Student: The target is the cell filamentation protein Fic from Eubacteriales.

Target sequence: MNIIMYTTEEGITKIEVTFDHDTVWLSIDQMAELFQRDKSVIGKHVRNIFKEGELVKEEVWAKFAYTASGGKVYQVDFYNLDVIISVDYRVKSLRGTQFRIWATSILKEYMKKGF

Starting minibinder: GPLAAAEDLLRNVYLPEILAAKSEEERVAIFSRASDAIIAAQLAAAEAAANAEDDDERRRREIREFFRLFRLQRQLRRLFRRLRRQQ

Backbone model:
């Protein structure tokens, strides 16, 4: 598991992206920042994706443990690229194409390095 | 469209080249070119979308095409890892 910084084209928004199992993962908070939408809007779309059966949650969701300073361990819900792209479609974000290009380039780079 | 054309290239050109390659260095170069073809296709699709009216069916099609491309890119990486272990 690696944490990689994604920066939007205008250079203003910086998001820590988790790369694991040959894909990228974001939390609800991170998707809200990426798509410039309220967390509640993102959360609603994610719930609807699973309620409507578009994606199977157990295949595209994970909890990652995060240890904060002070030693407390937090479990944070993360959603993979399939969810991120489906949310992008539902919110009609202008940022989705840039992120998909970036994700493709990350997989390319990790091919070279992870051998 | 550009995304579907990139999928055809990956399946019909780059995959056979990776299978035929004789060295890891050659396979890495082929994978890099395949990944660059995906990026170029996404840029071309984005340019076409900027010149077109918003259309839910086009957006849905493009998302499905990207899923297939990204899945194929991941499958090529797994193939390369498997070939490396056999050496």
């Amino acid at each position: 598991m690696n944490i990689i910084m994604y920066t939007t084209e205008e250079g203003i928004t910086k998001i820590e992206v988790t790369f694991d199992h040959d894909t990228v993962w974001l939390s609800i908070d991170q998707m809200a920042e990426l798509f410039q939408r309220d967390k509640s809007v993102i959360g609603k779309h994610v719930r609807n994706i699973f309620k409507e059966g578009e994606l199977v949650k157990e295949e595209v969701w994970a909890k990652f443990a995060y240890t904060a300073s002070g030693g407390k361990v937090y479990q944070v819900d993360f959603y993979n690229l399939d969810v991120i792209i489906s949310v992008d479609y539902r919110v009609k974000s202008l940022r989705g194409t840039q992120f998909r290009i970036w994700a493709t380039s990350i997989l390319k780079e990790y091919m070279k390095k992870g051998f | 469209g550009p995304l579907a054309a990139a999928e055809d290239l990956l399946r019909n050109v780059y995959l056979p080249e990776i299978l035929a390659a004789k060295s890891e260095e050659e396979r890495v170069a082929i994978f890099s070119r395949a990944s660059d073809a995906i990026i170029a296709a996404q840029l071309a699709a984005a340019e076409a979308a900027a010149n077109a009216e918003d259309d839910d069916e086009r957006r849905r099609r493009e998302i499905r095409e990207f899923f297939r491309l990204f899945r194929l890119q991941r499958q090529l990486r797994r193939l390369f890892r498997r070939l490396r272990r056999q050496q």

Tutor: All structures and outcomes here are computed, so each verdict rests on a score for a predicted interface rather than on an experiment.

Student: The first mutant is I63R, in binder helix 3, where the isoleucine rests against target Y89. What happens?

Tutor: Predicted affinity is about the same, so the starting design remains our reference, the best so far. The arginine keeps Y89, reaches target S86 and forms a salt bridge with target E54. It also sits near target R90, whose like charge may offset the gain.

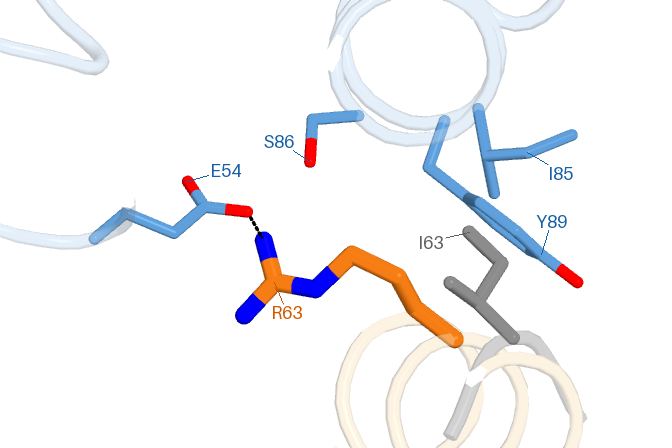
I63R with target E54, I85, S86 and Y89, showing the old side chain in gray, the new one in orange and target residues in blue. Throughout, dashed lines are the polar contacts of just the one model drawn; some don't hold up in repeat predictions, and the text doesn't count them.

Student: What about E24Y? This helix 2 glutamate has no steady contact with the target.

Tutor: The mutant is far inferior by the score and cannot be placed reliably on the target. The contacts don't explain why.

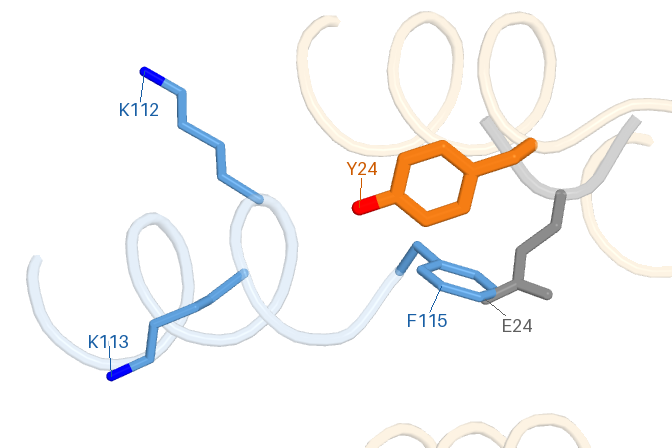
E24Y with target K112, K113 and F115.

Student: In helix 3, F67 lies against target D82 and I85. How does F67I fare?

Tutor: It is predicted to improve binding and becomes the reference. Isoleucine keeps both partners, while binder F70 gains target I85 and R100 and leaves L107. Binder R59 and R77 also shed contacts. The smaller side chain may let the helix settle better around I85.

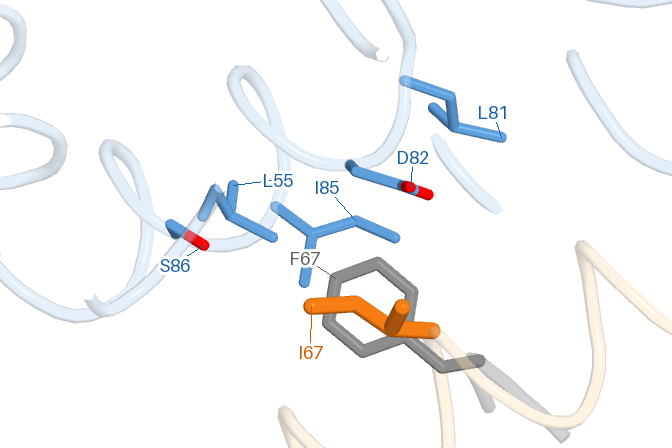
F67I among target L55, L81, D82, I85 and S86.

Student: D36, in helix 2, makes a salt bridge with target K108. What does D36N do?

Tutor: Predicted affinity is much lower, and no dependable binding arrangement emerges. Asparagine is close to aspartate in size but neutral, which suggests that the negative charge facing K108 matters.

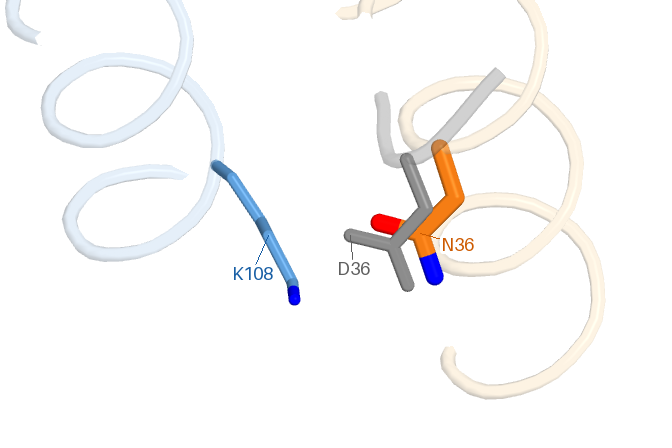
D36N laid onto the reference's pose, with target K108.

Student: And R74Y, where the helix 3 arginine touches target D22 and T23?

Tutor: That swap is predicted to impair binding greatly. Tyrosine keeps those partners and adds target L107, but binder F70 trades target I85, R100 and T104 for A103 and L107. The cost may come from that rearrangement, or from removing a positive charge beside the acidic D22.

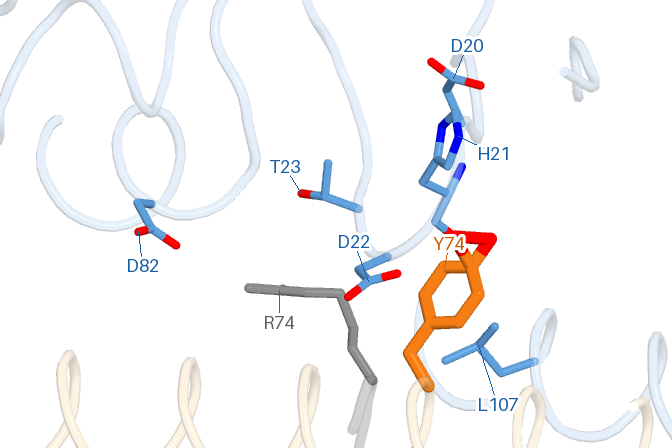
R74Y with target D20, H21, D22, T23, D82 and L107.

Student: R60, also in helix 3, has no consistent target partner in the reference. What comes of R60V?

Tutor: By the score it is far inferior, and its placement is uncertain. R60 hydrogen-bonds to target Y89 in the starting design, but the reference's contacts offer no explanation. Valine's poor tendency to form helices is one possibility.

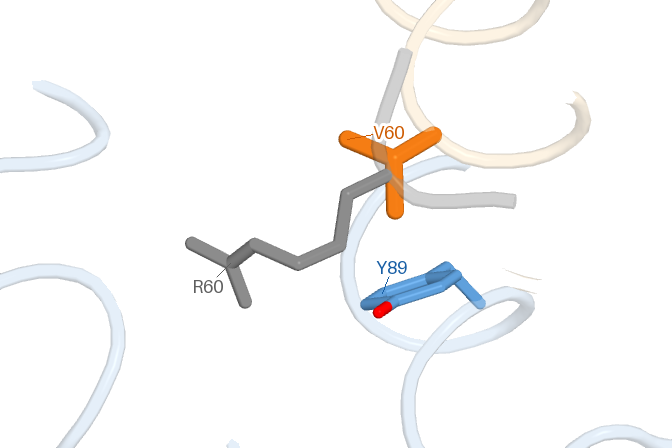
R60V beside target Y89.

Student: Near the end of helix 3, F80 leans on target M111. How does F80S compare?

Tutor: Its predicted affinity is far lower. The prediction gives no trustworthy complex to inspect, but small, polar serine probably cannot replace a hydrophobic contact with methionine.

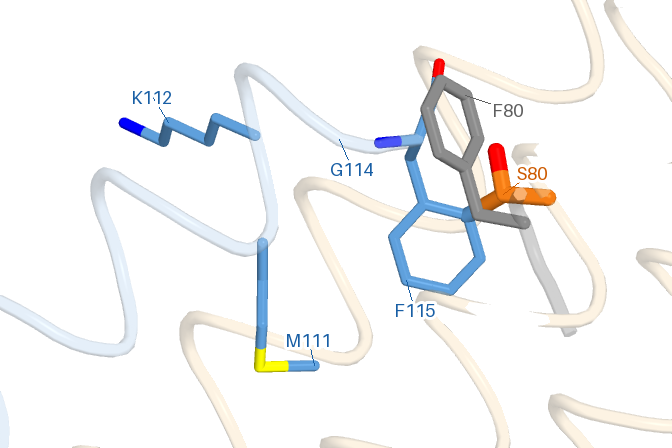
F80S with target M111, K112, G114 and F115.

Student: Suppose the same phenylalanine on target M111 becomes arginine, F80R?

Tutor: This is predicted to impair binding severely, again without a reliable placement. With both a short polar side chain and a long charged one faring poorly, the position seems to need nonpolar character.

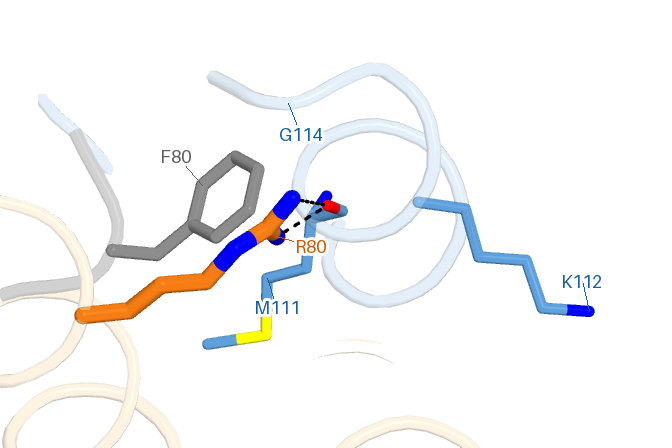
F80R with target M111, K112 and G114.

Student: What does I63R do now that the reference carries F67I? Here I63 touches target S86 and Y89.

Tutor: This time it is superior by the score, and the reference now carries both swaps. R63 again pairs with target E54, touches S86 and Y89, and lies near R90. Elsewhere, binder R59 gains target K92, binder R71 meets target D82, and binder R77 hydrogen-bonds to the backbone of target L107. Since the arginine's own partners match the earlier attempt, F67I may allow a fit in which the wider interface benefits.

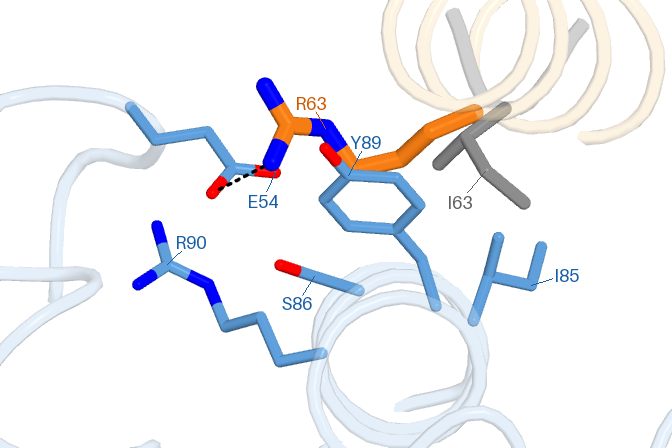
I63R with target E54, I85, S86, Y89 and R90.

Student: Besides that backbone bond, R77 in helix 3 touches target L107 and M111 and forms a salt bridge with D22. What about R77W?

Tutor: The score is essentially level, so the swap is not kept. Tryptophan loses the salt bridge and hydrogen bond, yet still covers those residues and adds target Y110. Its broad ring may repay in packing what it gives up in polar bonds.

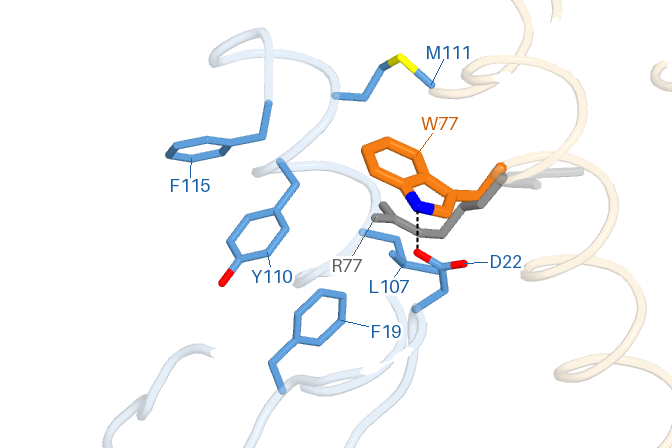
R77W with target F19, D22, L107, Y110, M111 and F115.

Student: Binder F80 still sits on target M111. How does F80V turn out?

Tutor: Predicted affinity is higher, making this the new reference. Valine holds on to M111, which binder R81 now touches too. Binder S32 reaches target K108, and binder R84 hydrogen-bonds to the backbone of target G114. A compact hydrophobic group probably preserves the contact while letting its neighbours approach.

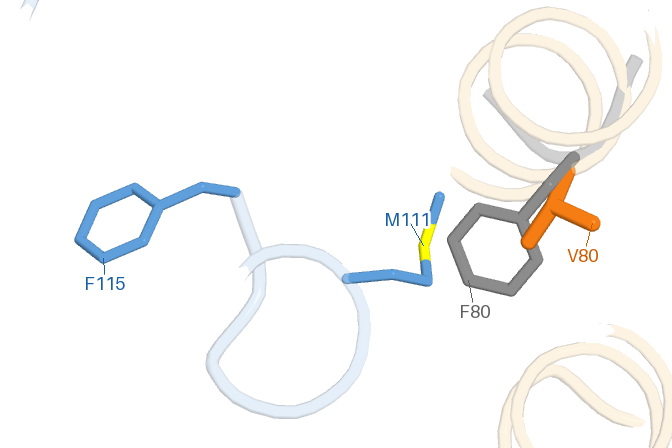
F80V beside target M111 and F115.

Student: And if that valine against target M111 becomes tyrosine, V80Y?

Tutor: The mutant is far inferior by the score. Tyrosine leaves M111 for target G114 and F115, and binder helix 2 loses contacts through V28, F31 and S32. Phenylalanine can sit on M111, so bulk is probably only part of the problem; the polar hydroxyl may also suit the spot poorly.

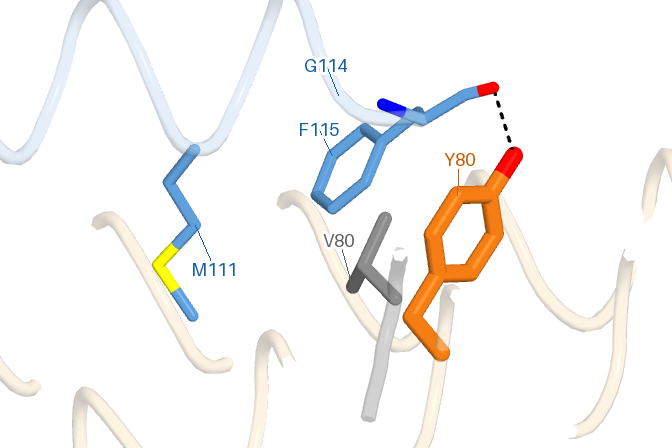
V80Y with target M111, G114 and F115.

Student: Over in helix 1, L19 makes no lasting target contact. What is the effect of L19E?

Tutor: Predicted affinity hardly moves, and the reference stands. Glutamate finds no partner either, consistent with a position away from the interface.

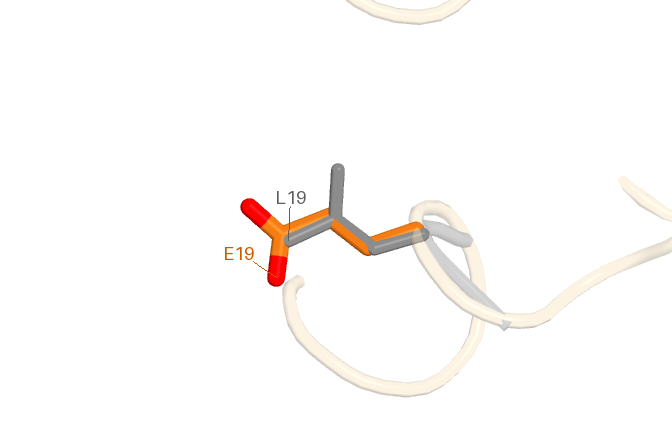
L19E, with no target residue close enough to draw.

Student: Binder R77 now contacts target D22, L107 and M111, with hydrogen bonds to the backbones of L107 and F115. What does R77K do?

Tutor: It is predicted to impair binding sharply. Lysine retains the D22 salt bridge and M111, but loses the packing on L107 and both backbone bonds. Given that tryptophan is tolerated in an earlier reference, a broad, flat group that reaches L107 seems to matter more than charge alone.

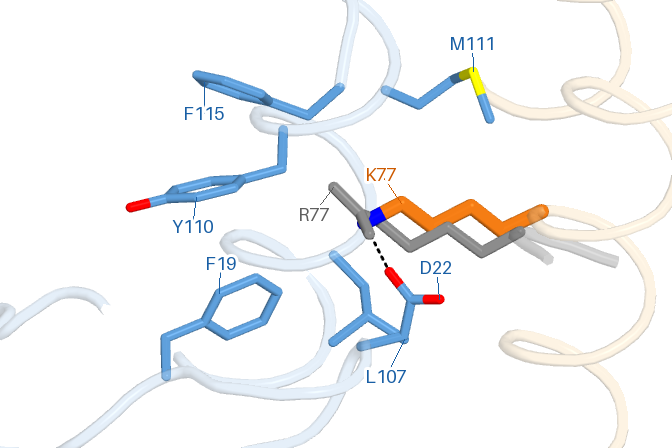
R77K with target F19, D22, L107, Y110, M111 and F115.

Student: In helix 2, F31 spans target L107, K108 and M111. How about F31M?

Tutor: It is inferior by the score. Methionine keeps only M111, and binder S32, Q73 and R81 lose contacts as well. A slender, flexible chain probably cannot cover this patch as the ring does.

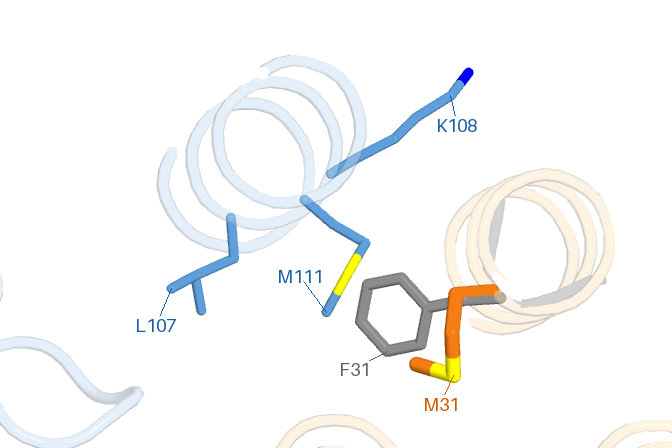
F31M against target L107, K108 and M111.

Student: R71, in helix 3, forms salt bridges with target E59 and D82. What follows from R71Y?

Tutor: Predicted affinity is much lower. Tyrosine makes no steady target contact, and binder E62 loses its hydrogen bond to target Y89. The acidic pair likely needs a positive partner, which a neutral ring cannot supply.

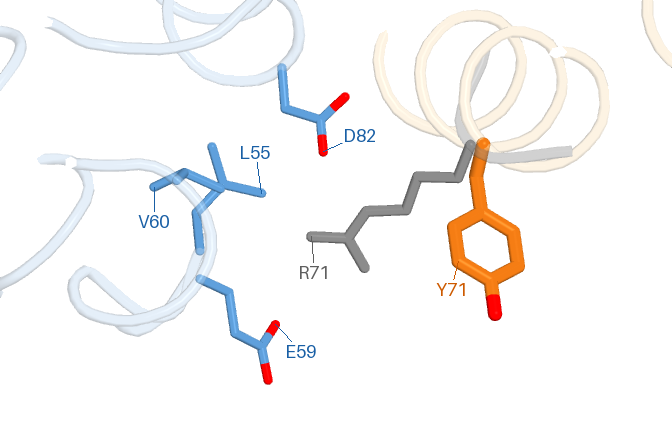
R71Y with target L55, E59, V60 and D82.

Student: Which design ranks highest overall?

Tutor: The one carrying F67I, I63R and F80V, which is far superior to the start by the score.

Its sequence: GPLAAAEDLLRNVYLPEILAAKSEEERVAIFSRASDAIIAAQLAAAEAAANAEDDDERRRRERREFIRLFRLQRQLRRLVRRLRRQQ

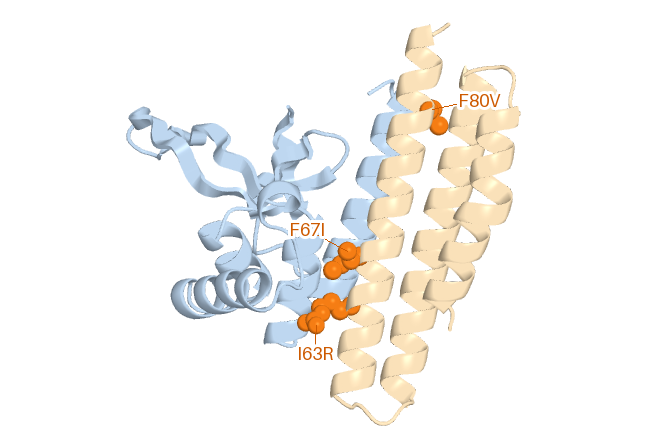
The final complex, with the target pale blue, the binder pale orange and the side chains from I63R, F67I and F80V as orange spheres.

Student: So what does this target want from a binder?

Tutor: The predictions favor hydrophobic packing from helices 2 and 3, bordered by matched charges. On binder helix 2, they favor an aromatic ring at 31 against target L107, K108 and M111, and a negative charge at 36 for K108. Binder I38, I39, Q42 and L43 cover target R100, I101 and T104, although no swap tests them.

On binder helix 3, isoleucine is preferred to phenylalanine at 67, joining the untested F66 and F70 around target I85. Position 80 does best with a compact nonpolar side chain on target M111. Arginine is favored at 63 for target E54 once I67 is present, at 71 for target E59 and D82, and at 74 and 77 beside target D22, with tryptophan a tolerated alternative at 77.

The predictions argue against neutralizing 36, placing tyrosine at 71 or 74, using lysine at 77 or methionine at 31, and putting polar groups at 80. They also disfavor E24Y and R60V, so a binder residue without a steady target contact is not necessarily free to change.